Side-chain replacements in a minibinder against a DUF4783 protein

The starting design was a helical minibinder of 75 residues, modelled with its third helix lying against a DUF4783 domain-containing protein from Bacteroidota. All structures and outcomes described here were predicted by computation, and none was measured.

Target sequence: MRAIILFFILGMFGQTNAQQTNTQSKTMDLSKLTNKTVKDAIEALQAGDKRWYSFFVENPEMTDDGNSVNFKSFFSKALGTEKFLTIDKVENNGHDVYGNFKAGSWGTFKVFFKFHQNADGKFYKLDIGQASY

Starting binder sequence: MSVEEFLKEAERRFKAMIDAMEEMGKTSPEFLELFADEDEENTLEELKEDLKYFIGPLRRMFNNWKEQVRELAQQ

The two are predicted to dock like this:
Amino acid sequence: MRAIILFFILGMFGQTNAQQTNTQSKTMDLSKLTNKTVKDAIEALQAGDKRWYSFFVENPEMTDDGNSVNFKSFFSKALGTEKFLTIDKVENNGHDVYGNFKAGSWGTFKVFFKFHQNADGKFYKLDIGQASY
Amino acid sequence: MSVEEFLKEAERRFKAMIDAMEEMGKTSPEFLELFADEDEENTLEELKEDLKYFIGPLRRMFNNWKEQVRELAQQ
Repeated sequence: MRAIILFFILGMFGQTNAQQTNTQSKTMDLSKLTNKTVKDAIEALQAGDKRWYSFFVENPEMTDDGNSVNFKSFFSKALGTEKFLTIDKVENNGHDVYGNFKAGSWGTFKVFFKFHQNADGKFYKLDIGQASY
Repeated sequence: MSVEEFLKEAERRFKAMIDAMEEMGKTSPEFLELFADEDEENTLEELKEDLKYFIGPLRRMFNNWKEQVRELAQQ
């Protein structure tokens, strides 16, 4: 009889496996991203990976709803805490990305990320903001 | 008063609030002269950027609230 109770206790420790499954379930579909450099950058963003910065020039320009913001300051707070939940569409040869974006505890918003690429393949400007689509 | 008149007034008040918040985050040349070294000035600029980071989500929440009010009024 007590062996069944011990099995239940071991089964309750199987919650570790459920946590591993939940980690795997956070991988999202990026197949709509048609530009390779944008896709690689978004992959780094989604992972909270500091490789995100390597896709950009040293001091890229950035806007948020058309207002100038500091790129490094913004992502010092957002990287690893904010990410897309969906990629809904792309435009402008894959440089303009639209999706549902989770902004930490503030909410989830339809946004755009518009990447501006130079001849060397680095992004020199990022425009973000709320989208209507 | 119509829903659109209500939302236009709400938007005006929201913009006034955001403008006031942005003005509080600005540093004047006279204020910067109080600090003797560049590291202190860079720290003040980081604090200003933190405010701009906060304003974005606040604006998005307000815009979503306006759309919800507009949708309810169409019922």

Toward one end of that helix, binder residues E46, E49, D50 and K52 met the target between S68 and K77. In the middle, binder Y53 lay against target F74, K77 and E82, while binder F54 and P57 touched target W106. Toward the other end, binder R59, R60, M61, N63 and N64 faced a patch including target D64, D65, F109 and Q130. Each round was compared with the working design, the best so far. Below, residues belong to the binder unless assigned to the target.

Round 1. D50->E, K52->I and N64->H greatly reduced predicted binding. The variant could not be placed reliably on the target. Previously, D50 had formed a salt bridge with target K77, K52 a hydrogen bond to the target S68 backbone, and N64 another to target Q130. An isoleucine side chain cannot hydrogen bond, but any of the replacements could have been responsible.

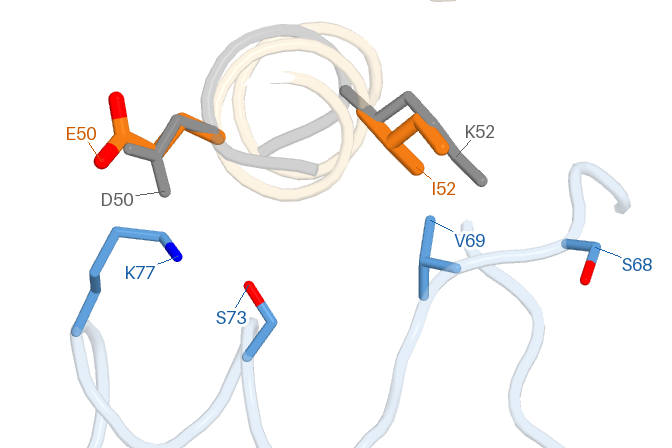
D50->E and K52->I are overlaid on the earlier pose, with old side chains gray, new ones orange, and target S68, V69, S73 and K77 blue. Only one of the repeated predictions is pictured each time, with dashes for its possible hydrogen bonds; some don't hold up in repeat predictions, and the text doesn't count them.

Round 2. The combination K52->N, G56->A and N63->S was predicted to be strongly deleterious, and no dependable pose emerged. Shorter side chains at 52 and 63 may have failed to reach target S68 and Q130. Alanine also added a methyl group where glycine had only grazed target D64.

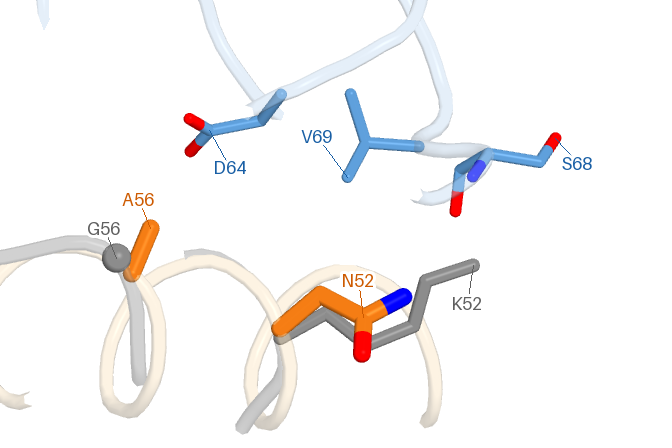
K52->N and G56->A are superimposed on the earlier pose near target D64, S68 and V69.

Round 3. With E49->L and Y53->W, predicted binding was sharply reduced, and the binder's position became uncertain. E49 had hydrogen bonded to the target N70 backbone, and Y53 to target E82. Leucine has no polar group and the bulkier tryptophan lacks tyrosine's hydroxyl, so both bonds may have suffered.

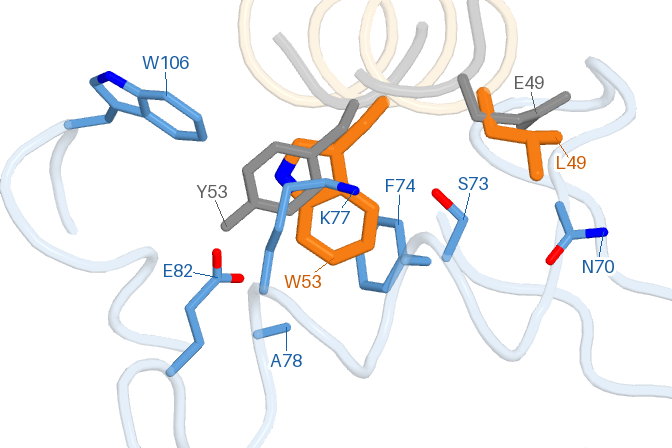
Y53->W and E49->L appear on the earlier pose with target N70, F74, K77 and E82.

Round 4. Y53->Q, F54->N and N63->E were predicted to be highly deleterious, leaving no trustworthy pose. The variant lacked the two aromatic rings that had rested against target F74, K77 and W106, and smaller amides probably covered that surface poorly. Glutamate also put a charge where N63 had bonded to target Q130.

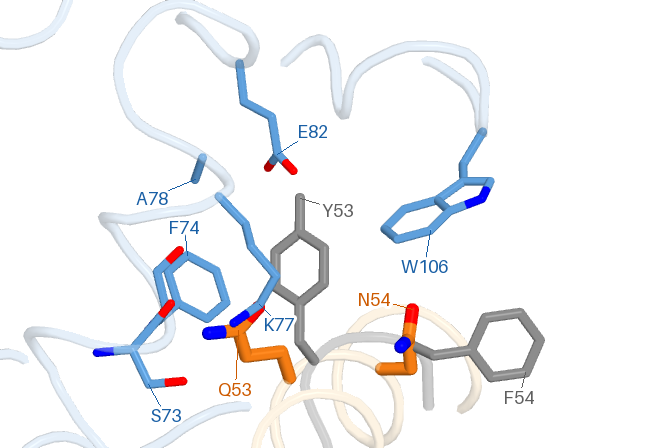
Y53->Q and F54->N are laid over the earlier pose beside target F74, E82 and W106.

Round 5. Predicted binding was much reduced by E49->I and D50->E. The complex was too uncertain to read new contacts from. Branched, nonpolar isoleucine may have suited target N70 and S73 poorly, while glutamate kept the charge facing target K77 but changed its reach.

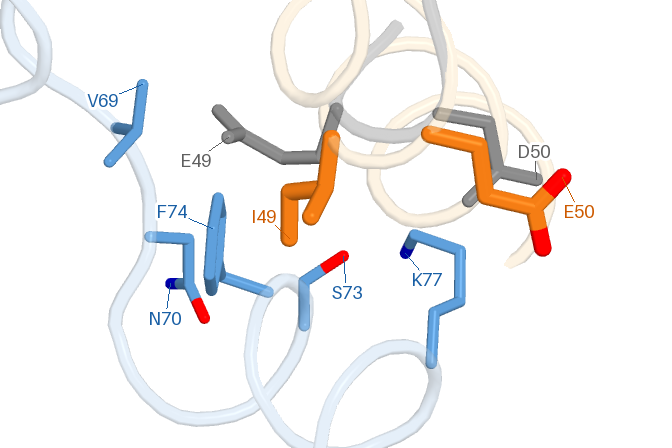
D50->E and E49->I are overlaid on the earlier pose near target N70, S73 and K77.

Round 6. The pair R59->S and R60->Q was predicted to be severely deleterious, and gave no reliable placement. R59 had formed a salt bridge with target D65, and R60 with both target D64 and D65. Removing both positive charges plausibly left this acidic patch without a partner.

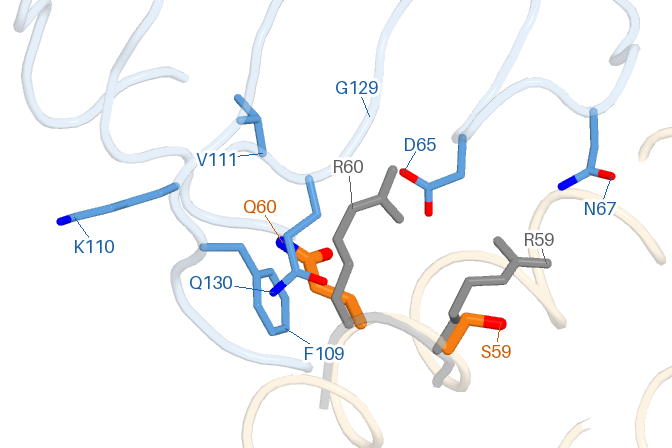
R60->Q and R59->S appear on the earlier pose with target D65, F109 and Q130.

Round 7. Together, E49->H, D50->R and K52->S reduced predicted binding by a wide margin. No credible pose remained. Arginine at 50 would turn an attraction to target K77 into a likely repulsion, although the other replacements also put the bonds to the target N70 and S68 backbones at risk.

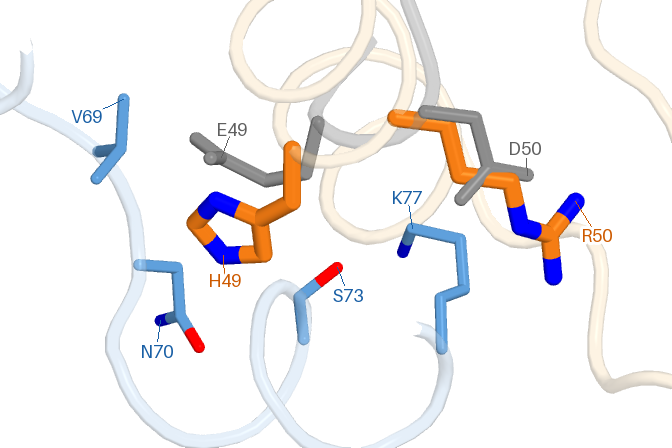
E49->H and D50->R are superimposed on the earlier pose beside target N70, S73 and K77.

Round 8. D50->E, K52->F and R60->A were predicted to be strongly deleterious, with the binder's placement unresolved. Besides its salt bridges, R60 had lain along target F109, G129 and Q130. Alanine offers neither that charge nor that reach, a plausible cost that could not be separated from the other two replacements.

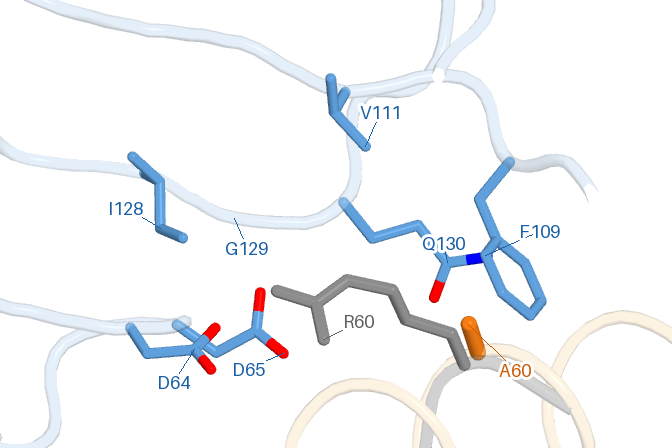
R60->A is shown on the earlier pose among target D64, D65, F109 and Q130.

Round 9. After E46->S, Y53->Q and M61->F, predicted binding was greatly reduced, and no pose could be trusted. The original residues had contacted target S73, F74 and F109, respectively. Loss of the tyrosine ring may have mattered, as may a shorter reach at 46 or a rigid ring replacing flexible methionine.

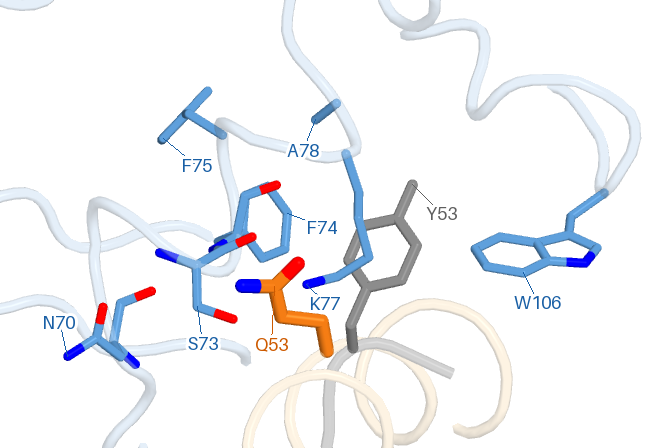
Y53->Q is overlaid on the earlier pose near target F74, K77 and W106.

Round 10. The set Y53->V, P57->I and N64->L was predicted to be very deleterious, and yielded no convincing pose. Isoleucine kept a nonpolar group at the position facing target W106, but valine and leucine could not reproduce side-chain hydrogen bonds to target E82 and Q130. The starting sequence remained the working design.

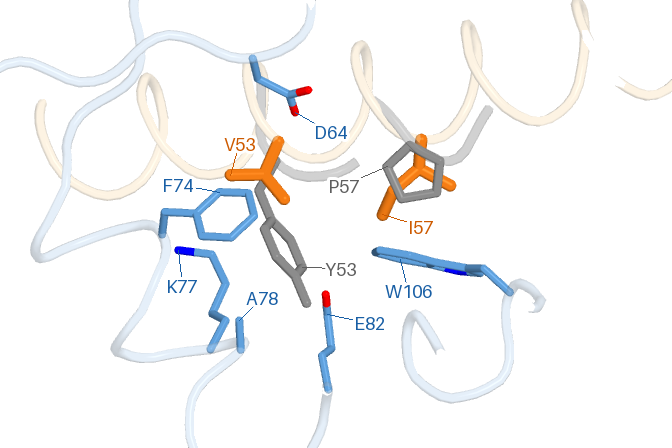
Y53->V and P57->I appear on the earlier pose beside target F74, E82 and W106.

Round 11. With P57->L, M61->L and N63->T, predicted binding was improved. L57 kept the contact with target W106, and L61 reached target F13, N17 and W106 as well as F109. T63 touched target Q130 without the former hydrogen bond, and R59 lost its salt bridge. Meanwhile, F62 met target F13, and N64 gained a bond to the target T108 backbone and contact with target F109. Proline lacks the backbone NH needed within a helix, so its removal may have helped, though this was not tested alone. All three replacements were carried forward.

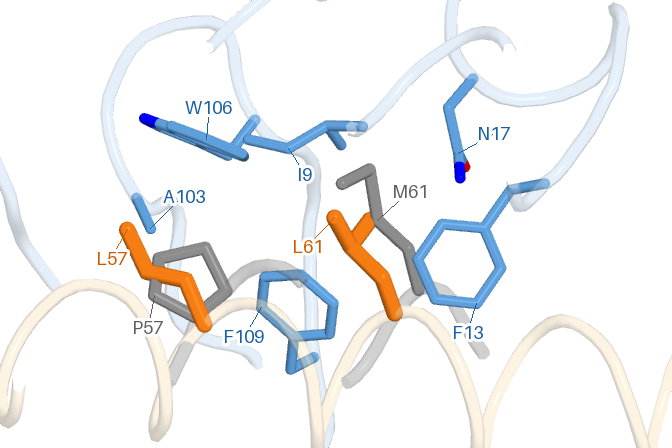
M61->L and P57->L are shown with the old binder laid onto the new pose, near target F13, N17, W106 and F109.

Round 12. F14->Y and N64->I reduced predicted binding. In the first helix, Y14 lost the contact F14 had made with target M12. I64 still touched target F109 but gave up hydrogen bonds to target T108 and Q130, suggesting that an amide suited this site better than a hydrocarbon. Although R59 gained a salt bridge to target D64, the variant was set aside.

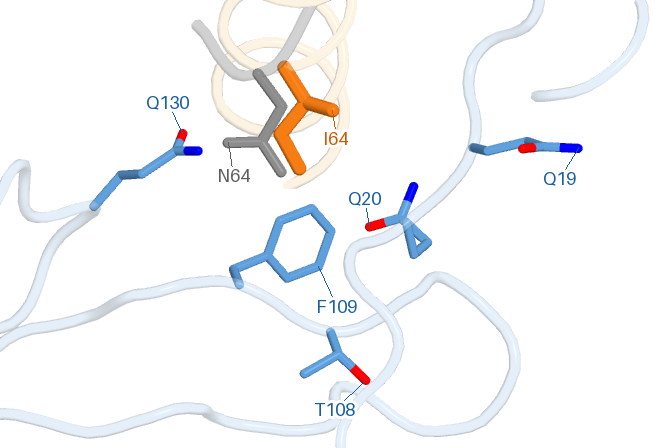
N64->I is shown beside target T108, F109 and Q130.

Round 13. The combination D50->N, L61->M and T63->N was predicted to be beneficial. N50 exchanged the salt bridge to target K77 for a hydrogen bond, so a negative charge there appeared dispensable. The other two replacements restored starting residues: M61 lay against target I9 and F109, and N63 recovered its hydrogen bond to target Q130, which the R60 backbone now also bonded. This polar network may have outweighed the loss of leucine's wider packing. The variant became the working design.

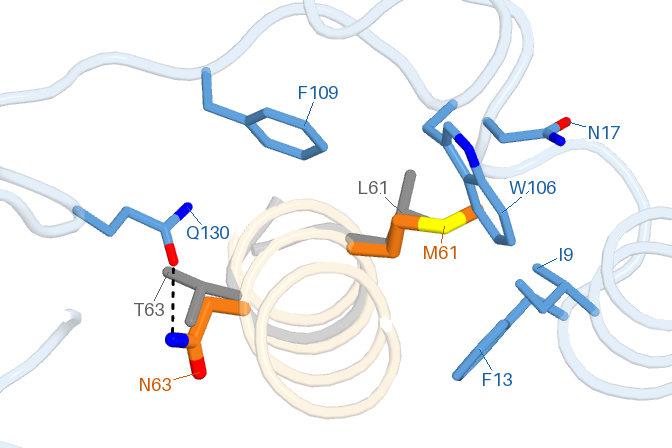
L61->M and T63->N are shown with target I9, F13, W106, F109 and Q130.

Round 14. Predicted binding was improved by F14->Y and L57->K, and both were retained. Position 14 had no persistent target contact before or after. K57 preserved the packing against target W106, added target A103, and formed a salt bridge with target E82. Lysine probably suited the site because its hydrocarbon stem can lie along a ring while its charged tip reaches an acid. Elsewhere, R59 gained salt bridges to target D64 and D65, while D37 lost one to target K77.

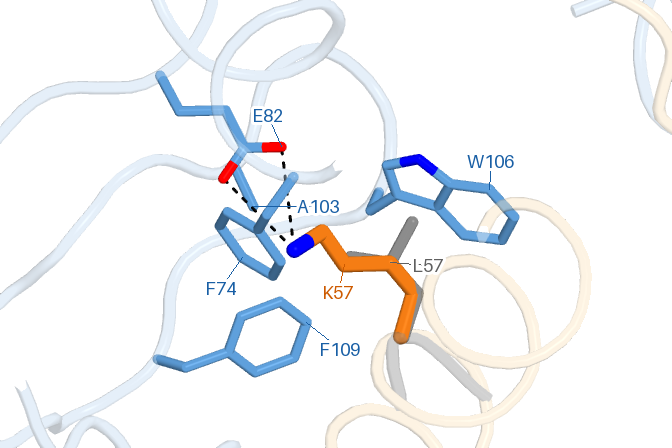
L57->K is shown among target E82, A103 and W106.

Round 15. F35->L and E38->F were predicted to be strongly deleterious and were not kept. F35, in the second helix, had only brushed target M1, and E38, in a loop, target M1 and R2. Neither new residue made a lasting contact. These small interface changes did not explain so large an effect.

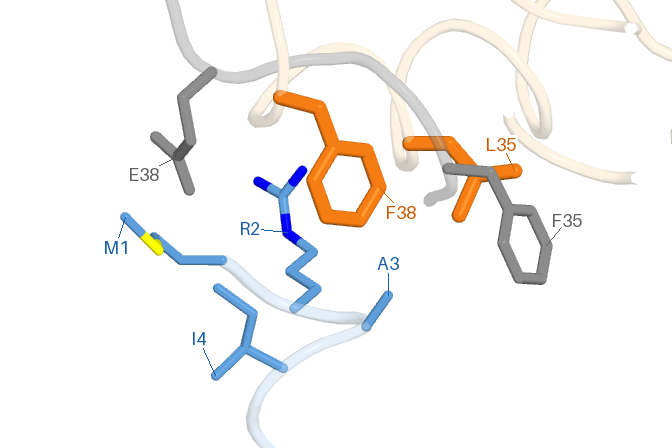
F35->L and E38->F are shown near target M1, R2, A3 and I4.

Round 16. Introducing F35->Q, R60->Q and M61->R reduced predicted binding. Q35 scarcely met the target, and R61 kept contact with target W106 and F109 while adding target F13. Q60 still reached target D64 and D65, but through hydrogen bonds in place of salt bridges, and R59 lost its bridge to target D64. Weaker charge pairing was a likely contributor, and the working design stood.

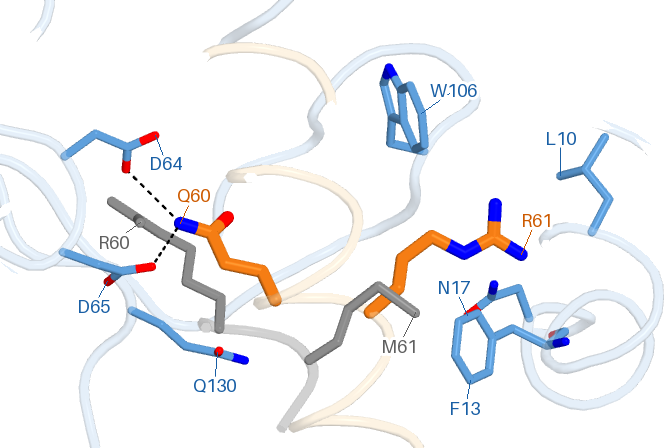
R60->Q and M61->R are shown with target F13, D64, D65, W106 and Q130.

Round 17. K52->V, F54->Y and R59->N were predicted to be deleterious. V52 still touched target V69 but lost the bond to target S68, while Y54 stayed against target W106. N59 made neither of arginine's salt bridges, and the R60 backbone lost its bond to target Q130. These polar losses offered the likeliest explanation, and none of the replacements was adopted.

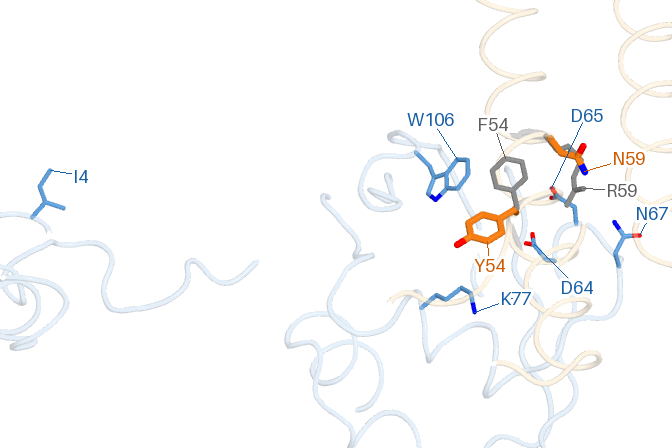
F54->Y and R59->N are shown beside target D64, D65 and W106.

Round 18. A36->G and N50->Y left predicted binding essentially unchanged. In the loop, G36 lost a backbone hydrogen bond to target M1. Y50 rested against target S73 and K77 without asparagine's hydrogen bond, and D37 regained its salt bridge to target K77. Gains and losses may have balanced, and the working design was kept.

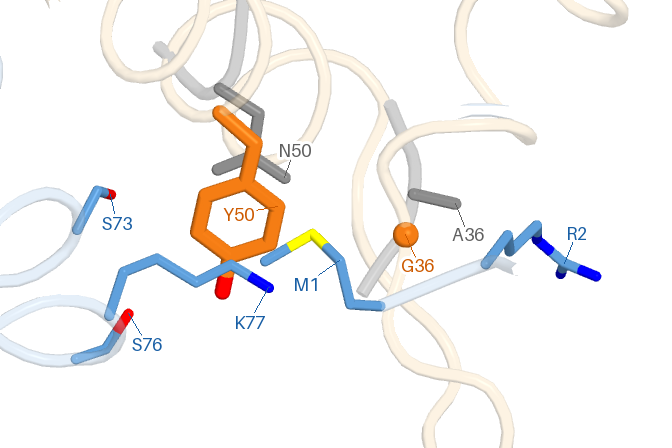
N50->Y and A36->G are shown with target M1, R2, S73 and K77.

The best design overall came from round 14. It differed from the start by F14->Y, D50->N and P57->K, with greatly improved predicted binding and a confidently modelled interface.

Final binder sequence: MSVEEFLKEAERRYKAMIDAMEEMGKTSPEFLELFADEDEENTLEELKENLKYFIGKLRRMFNNWKEQVRELAQQ

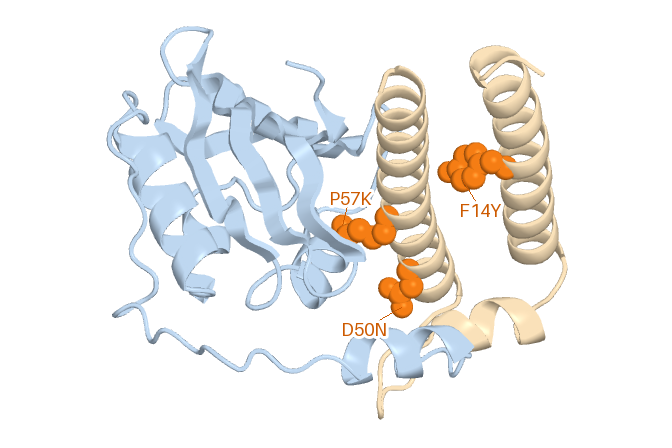
The final complex is shown with the target pale blue, the binder pale orange, and side chains that differ from the start as orange spheres.

For this target, the predictions favored an interface carried by the binder's third helix. At its center, they favored aromatic side chains at 53 and 54 against target F74 and W106, with the Y53 hydroxyl available to target E82. Lysine at 57 combined packing on target W106 with charge pairing to target E82, and arginines at 59 and 60 matched target D64 and D65. Flexible, nonpolar M61 covered target W106 and F109, while asparagines at 63 and 64 bonded to target Q130. At the other end, E49 and K52 supplied hydrogen bonds to the target backbone, and position 50 accommodated neutral asparagine or tyrosine beside target K77.

The predictions disfavored variants that replaced Y53, removed either arginine, or gave up the polar side chains at 49, 52 or 64, and the better designs all lacked proline at 57. Changing 35 and 38 together was also costly, despite their marginal contact. Because every round combined replacements, these preferences were inferred from groups of changes and remained less certain for any single position.